# Side-chain changes in a minibinder against a Caudoviricetes coil containing protein

The target was a coil containing protein from unclassified Caudoviricetes, or possibly one domain of it.

Target sequence: MSKDYKITTNIPHFNLTRFSGGISKGVCLNITKYVSYYESHGLRLTYKEVLQLKESMINFLRNNKGSEEACYQLEKGFTLETKHVKTLITDLHIYLNDPIHK

Starting binder sequence: SLSASEIIDLLVNIFGDPDYDEEFKLRRAAAVIRPAADRFSPSDRREIERRVRRAGPSPSALTQVRAAVRRLA

The predicted pose of the binder on its target:
């Protein structure tokens, strides 16, 4: 709801949580990858930014069909293997269609 | 938007994942199928069933996927 909720994902070392961005931004998504005990990468995304990310990852898969060697860059130093890109697309699709965004 | 082939790839990825129970996989599969259901031809539906079966879901889960594809189309 408006509280931070963990979203189940099978991507190693990833943590997805949703949180309130207030009246102006609504429900937002935090994507974190834990690199070590003291280091993580993070993205905080509005609904529109999540939609854009999903579209970008879909385009990545289209442009790199059959290549398991390609990695998607979420941000500088923050990358995903192709199989995890598919998993994240699914996670984001479910997130974007959650009625909580109404 | 995702093509039928791309949707099938996502479904195969969902059901091939050893770390989730079948109820969770079915919810994810339904979420993937629902927005695209009107784009599935009968041959797309048969291919979905074929590819998902190879990914290893139980017969009960296959029946539920089949029903979801049919109901949403």
């Amino acid at each position: 709801m408006s509280k931070d909720y963990k979203i189940t994902t099978n991507i190693p070392h990833f943590n997805l949580t949703r949180f309130s961005g207030g009246i102006s931004k609504g429900v937002c998504l935090n994507i974190t990858k834990y690199v070590s005990y003291y280091e993580s990468h993070g993205l905080r995304l509005t609904y529109k930014e999540v939609l854009q990310l999903k579209e970008s990852m879909i385009n990545f898969l289209r442009n790199n069909k059959g290549s398991e060697e390609a990695c998607y860059q979420l941000e500088k130093g923050f990358t995903l293997e192709t199989k995890h890109v598919k998993t994240l697309i699914t996670d984001l699709h479910i997130y974007l269609n959650d009625p909580i965004h109404k | 938007s995702l093509s039928a082939s791309e949707i099938i790839d996502l479904l195969v990825n969902i059901f091939g994942d050893p770390d989730y129970d079948e109820e969770f996989k079915l919810r994810r599969a339904a979420a993937v199928i629902r927005p695209a259901a009107d784009r599935f031809s009968p041959s797309d539906r048969r291919e979905i069933e074929r590819r998902v079966r190879r990914a290893g879901p139980s017969p009960s889960a296959l029946t539920q996927v089949r029903a979801a594809v049919r109901r949403l189309a």

Every structure and binding outcome described here was predicted by computation, and none was measured.

## 1. Leucine 10 to glutamine

The starting design served as the first template, the best design so far against which a variant was compared. The change was leucine 10 to glutamine, in the binder's first helix, where the leucine rested against the target's Lys86 and Ile89.

Computed binding went down, and the variant could not be placed reliably on the target. Isoleucine and the carbon stem of lysine offer a nonpolar surface, which probably suited leucine better than an amide that needs hydrogen-bonding partners.

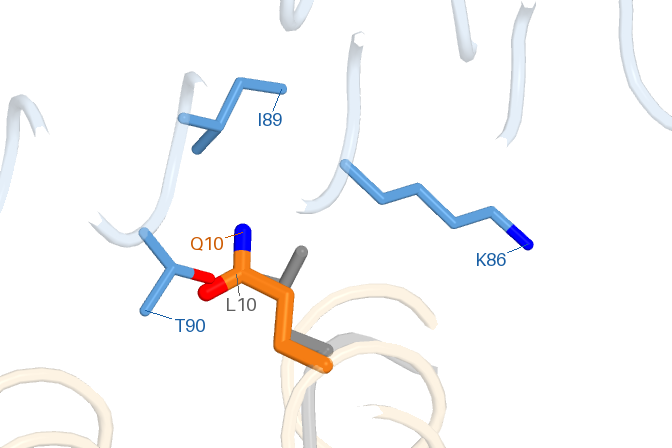
Leucine 10 to glutamine, overlaid on the template's pose near target Lys86, Ile89 and Thr90, with the old side chain gray, the new one orange and target residues blue. Only one of the repeated predictions is pictured each time, with dashes for its possible hydrogen bonds; the discussion ignores those that don't recur across predictions.

## 2. Arginine 28 to glutamate

In the binder's second helix, arginine 28 was changed to glutamate. The arginine lay along the target's Thr90 and Ile94 and formed a salt bridge with its Asp91.

This change lowered computed binding and left the binder's position uncertain. Arginine combines a long stem that can cover nonpolar groups with a positive tip. Glutamate is shorter and would have brought a negative charge toward Asp91, likely replacing attraction with repulsion.

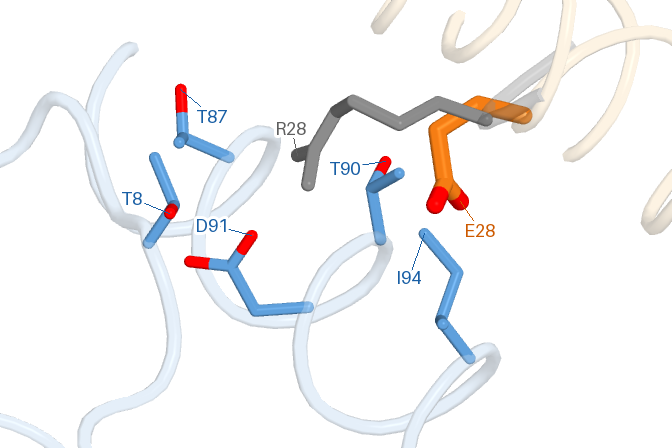
Arginine 28 to glutamate, overlaid on the template's pose, with target Thr87, Thr90, Asp91 and Ile94.

## 3. Asparagine 13 to aspartate

Asparagine 13, in the binder's first helix, was changed to aspartate. The asparagine touched the target's Lys86 and made a hydrogen bond to its Thr87.

Computed binding fell, and no dependable arrangement of the complex emerged. Aspartate has nearly the same shape, but it is charged and cannot donate a hydrogen bond. The site may have depended on a neutral amide in just this position, despite the positive lysine nearby.

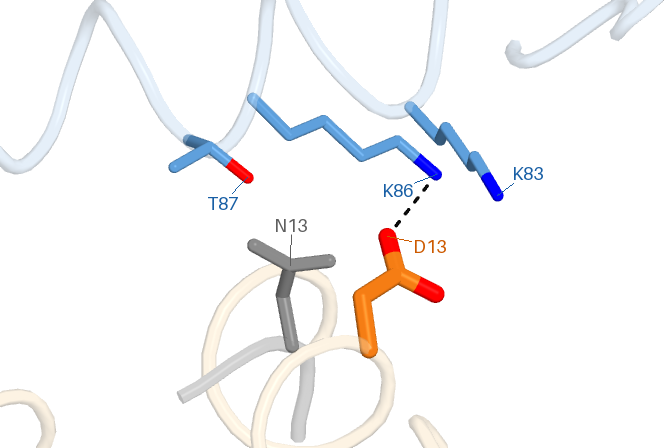
Asparagine 13 to aspartate beside target Lys83, Lys86 and Thr87.

## 4. Serine 1 to tryptophan

At the start of the binder chain, serine 1 was changed to tryptophan. This loop residue made a hydrogen bond through its backbone to the target's Arg62.

The variant's computed binding went down, with no trustworthy placement on the target. Tryptophan could in principle have kept a backbone bond, so the old contact does not explain the result. Its bulky ring may have been hard to accommodate.

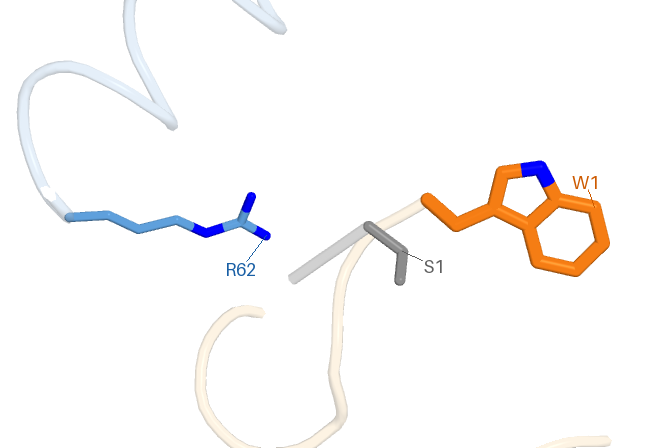
Serine 1 to tryptophan near target Arg62.

## 5. Asparagine 13 to glutamate

Here the binder's asparagine 13 was changed to glutamate, replacing the amide that sat against the target's Lys86 and bonded to its Thr87.

Computed binding declined, and the model could not settle on how the proteins met. A longer reach did not rescue an acidic side chain here. Glutamate altered both length and hydrogen-bonding ability, and either could have spoiled the fit.

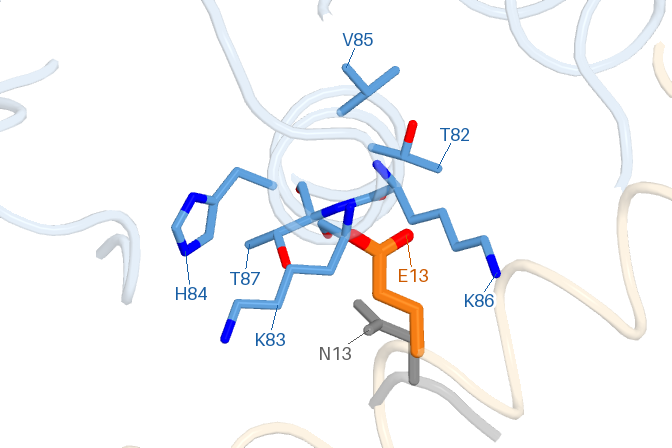
Asparagine 13 to glutamate, overlaid on the template's pose, with target residues including Lys83, Lys86 and Thr87.

## 6. Tyrosine 20 to methionine

Tyrosine 20, in the loop after the binder's first helix, was changed to methionine. The tyrosine covered the target's Thr8, Thr9 and Asn10 and hydrogen-bonded to the backbone of the latter two.

Computed binding went up, and the variant became the template. Methionine kept only the contact with target Asn10. Elsewhere, the binder's Arg28 gained a hydrogen bond to the backbone of target Thr87, while the binder's Ile14 and Asp19 stopped nestling against target Thr90 and Asn10, respectively. A flexible side chain in place of a rigid ring may have let the binder settle more favorably, even with less contact at this loop.

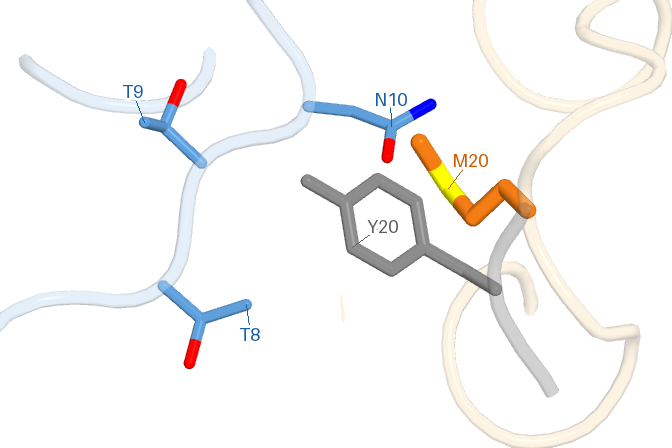
Tyrosine 20 to methionine beside target Thr8, Thr9 and Asn10.

## 7. Alanine 30 to leucine

On the template carrying Met20, alanine 30 was changed to leucine. The alanine lay in the binder's second helix and had no persistent contact with the target.

The change raised computed binding and was carried forward. Leucine made no lasting contact with the target either, although the binder's Ile14 returned to target Thr90. The benefit was presumably indirect, perhaps through firmer packing within the binder, but the contacts did not establish a cause.

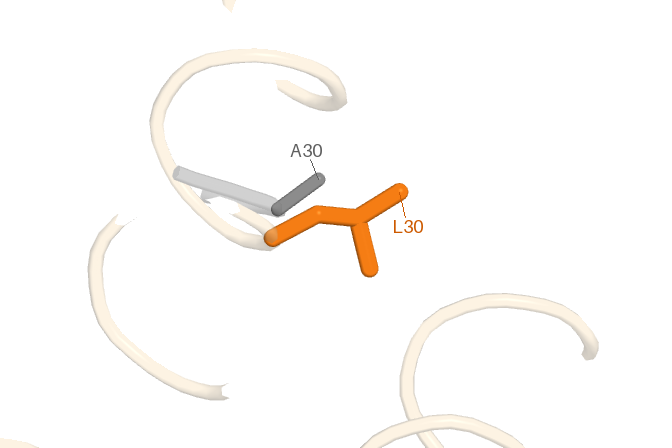
Alanine 30 to leucine, with no target residue close enough to be drawn.

## 8. Glutamate 6 to isoleucine

With Met20 and Leu30 in place, glutamate 6 in the binder's first helix was changed to isoleucine. The glutamate formed a salt bridge with the target's Arg62.

Computed binding went up sharply, making this variant the template. The salt bridge was gone, and the isoleucine lay against the target's Ile58, while the binder's Ile14 again left target Thr90. Salt bridges exposed to water often contribute little, because both charges are already well solvated. Burying one nonpolar side chain against another was probably worth more.

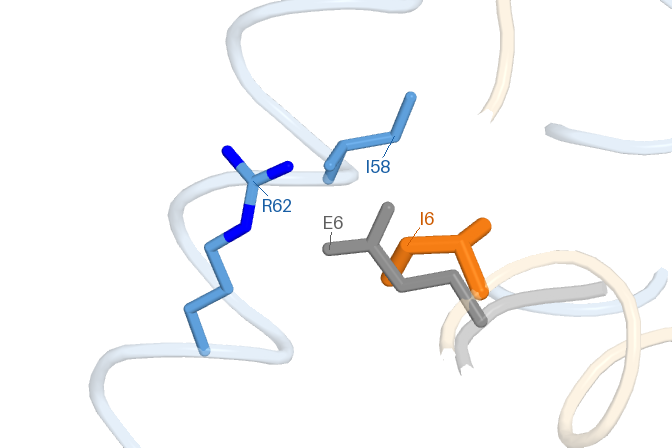
Glutamate 6 to isoleucine near target Ile58 and Arg62.

## 9. Leucine 10 to asparagine

On the template now holding Ile6, Met20 and Leu30, leucine 10 was changed to asparagine. The leucine still sat against the target's Lys86 and Ile89.

A large drop in computed binding followed, and the binder had no reliable position. Asparagine branches much as leucine does but is polar. As with glutamine, the likely cost was the loss of a well-fitted hydrocarbon group from a nonpolar patch.

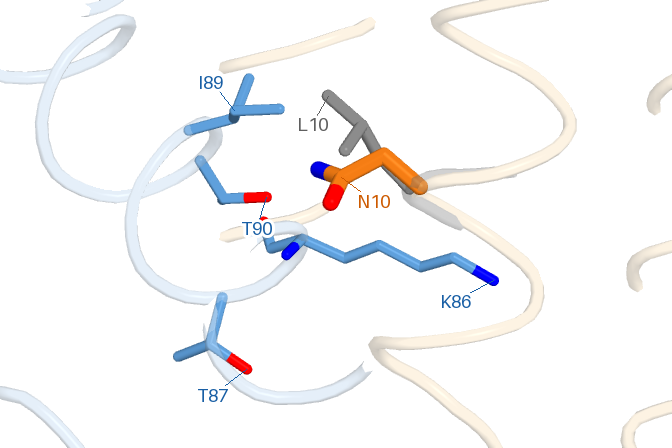
Leucine 10 to asparagine, overlaid on the template's pose, with target Lys86, Thr87, Ile89 and Thr90.

## 10. Leucine 10 to valine

The binder's leucine 10 was changed to valine, placing a smaller nonpolar residue where leucine met the target's Lys86 and Ile89.

Computed binding went down steeply. Valine touched target Thr90 instead, and the binder's Leu2 picked up a contact with target Lys54. Nonpolar character alone was evidently insufficient. Valine is shorter and branches next to the backbone, so it probably could not reach the surface that leucine covered.

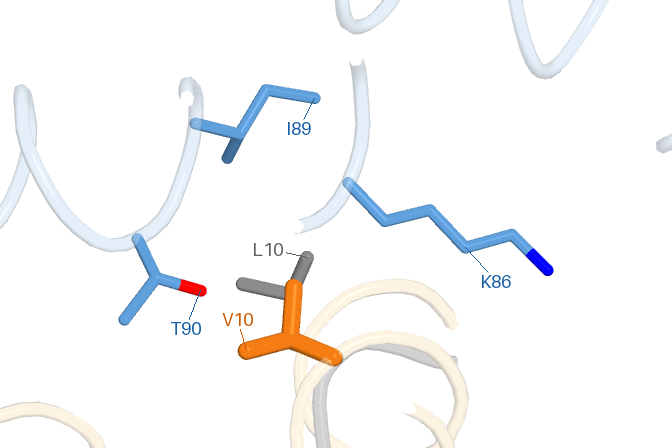
Leucine 10 to valine beside target Lys86, Ile89 and Thr90.

## 11. Leucine 10 to phenylalanine

Leucine 10 was next changed to phenylalanine, presenting an aromatic ring in place of the binder side chain that lay against the target's Lys86 and Ile89.

The variant lost much of its computed binding and could not be positioned with any certainty. The ring may have been too large or too flat. Together, the changes at this position suggested a need for both leucine's nonpolar character and its shape.

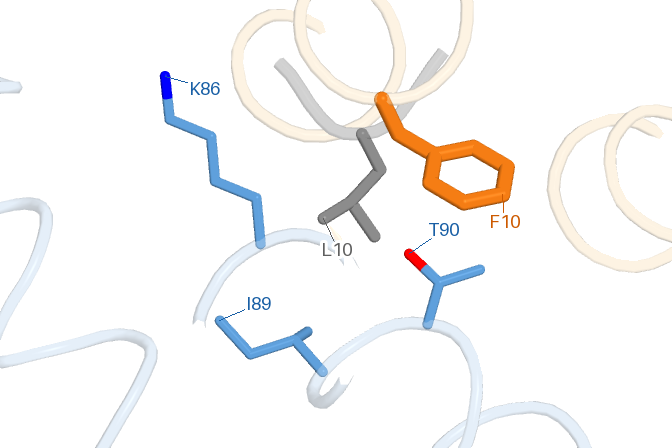
Leucine 10 to phenylalanine near target Lys86, Ile89 and Thr90.

## 12. Phenylalanine 24 to leucine

In the binder's second helix, phenylalanine 24 was changed to leucine. Its ring leaned on Thr8 in a loop of the target.

Computed binding stayed about level, and the template was retained. Leucine only grazed the target's Thr8 and Asn10. Since loosening this contact made little difference, the ring itself probably contributed little.

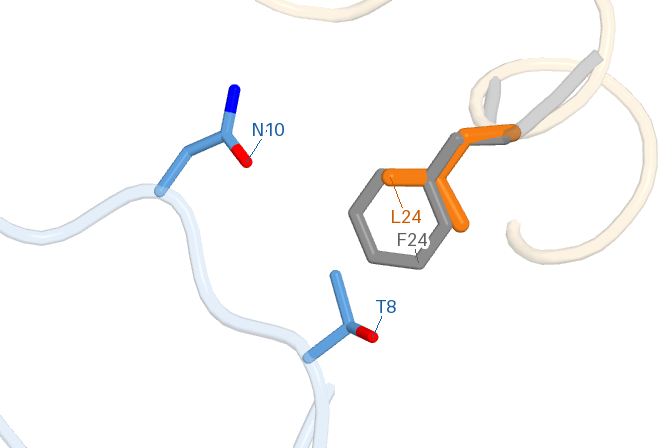
Phenylalanine 24 to leucine beside target Thr8 and Asn10.

## 13. Asparagine 13 to glutamine

The binder's asparagine 13 was changed to glutamine, which carries the same amide one carbon farther out. The asparagine contacted the target's Lys86 and hydrogen-bonded to its Thr87.

Computed binding fell a long way. Yet glutamine kept those interactions and added hydrogen bonds to the backbone of target Lys83 and Thr87, while the binder's Leu2 gained contact with target Ile58. The contacts did not explain the decline, though the longer side chain may have been strained. Charge alone could not account for this position's behavior, which seemed to call for an amide of asparagine's length.

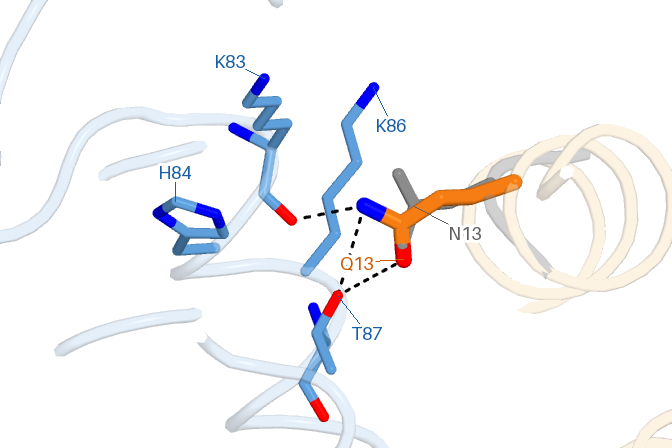
Asparagine 13 to glutamine with target Lys83, His84, Lys86 and Thr87.

## 14. Serine 3 to isoleucine

Serine 3, in the loop leading into the binder's first helix, was changed to isoleucine. The serine only brushed the target's Arg62.

Computed binding went down heavily, and the complex had no well-defined arrangement. So light a contact hardly accounted for this. Serine just before a helix often caps it by bonding to exposed backbone amides, a role that isoleucine could not have filled.

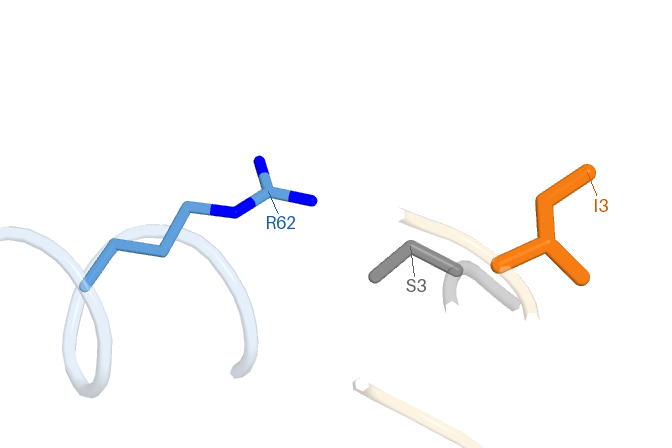
Serine 3 to isoleucine near target Arg62.

## 15. Serine 3 to glutamate

The binder's serine 3, with its marginal contact to the target's Arg62, was changed to glutamate.

The result was a large fall in computed binding. Glutamate formed no salt bridge with Arg62 or any other lasting target contact. The binder's Leu2 lost its hold on target His93, which the binder's Val32 now touched. Since nonpolar and charged replacements both fared poorly, the small serine may have been shaping the start of the chain.

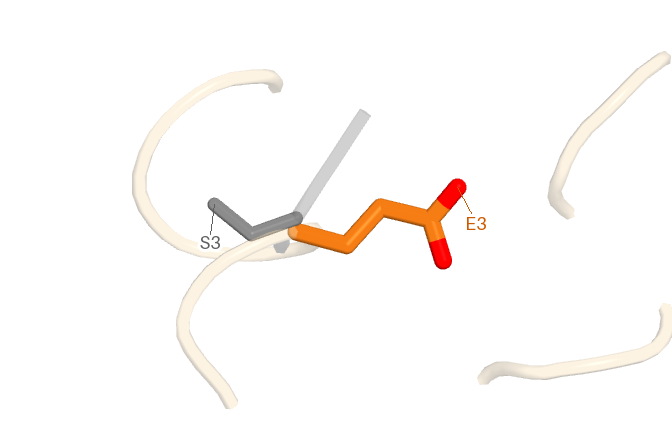
Serine 3 to glutamate, with the template overlaid on the variant's pose and no target residue close enough to be drawn.

## 16. Valine 32 to phenylalanine

Valine 32, in the binder's second helix, was changed to phenylalanine. The valine made only glancing contact with the target's Thr90 and His93.

Computed binding dropped markedly. The ring pressed against target Thr90, His93 and Ile94, and the binder's Leu2 and Ile14 gained contacts with target Ile58 and Thr90, respectively. However, the binder's Ile6 left target Ile58, and its Arg28 lost the bond to the backbone of target Thr87. The added bulk probably shifted the binder away from interactions that mattered more.

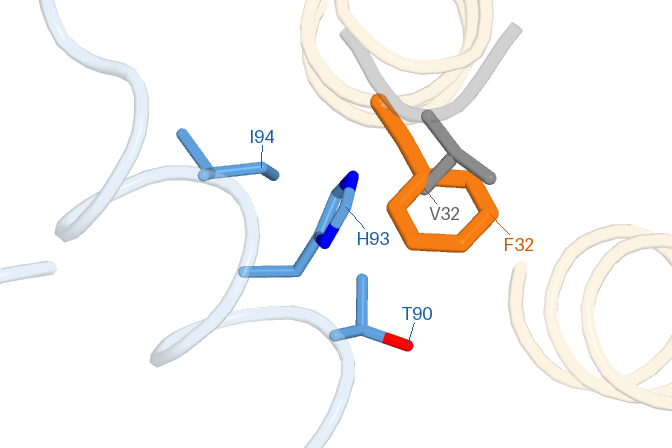
Valine 32 to phenylalanine beside target Thr90, His93 and Ile94.

## The final design

The best design was variant 8, which combined tyrosine 20 to methionine, alanine 30 to leucine and glutamate 6 to isoleucine. Its computed binding was far above that of the starting design, and its interface was predicted with confidence.

Final binder sequence: SLSASIIIDLLVNIFGDPDMDEEFKLRRALAVIRPAADRFSPSDRREIERRVRRAGPSPSALTQVRAAVRRLA

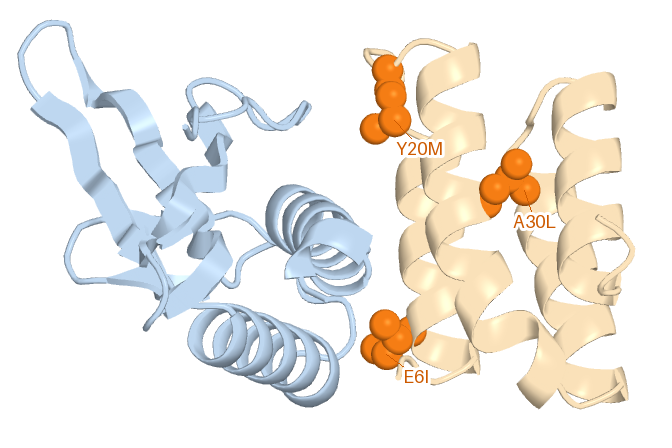
The final complex, with the target pale blue, the binder pale orange and the side chains that differ from the start as orange spheres.

## What the target wanted from a binder

The predictions favored closely fitted side chains against the target's helices. In the binder's first helix, these were a nonpolar Ile6 against target Ile58, Leu10 against target Lys86 and Ile89, and the short, neutral amide of Asn13 at target Thr87. In the second helix, the long, positive Arg28 spanned target Thr90 and Ile94 and paired with Asp91. The binder's Leu2 and Ala31 added contacts with target His93 and Ile94, respectively, though neither was varied.

The target's loop at Thr8 and Asn10 appeared less demanding: the predictions preferred methionine to tyrosine at binder position 20 and accepted leucine or phenylalanine at 24. They also favored leucine at 30 and serine at 3, despite little or no direct contact.

They disfavored polar, smaller or aromatic replacements at binder position 10, acidic or longer side chains at 13, a negative charge at 28, and bulky rings at 1 and 32. Added contacts did not raise computed binding by themselves, and keeping the fit against the target's helices appeared to matter more.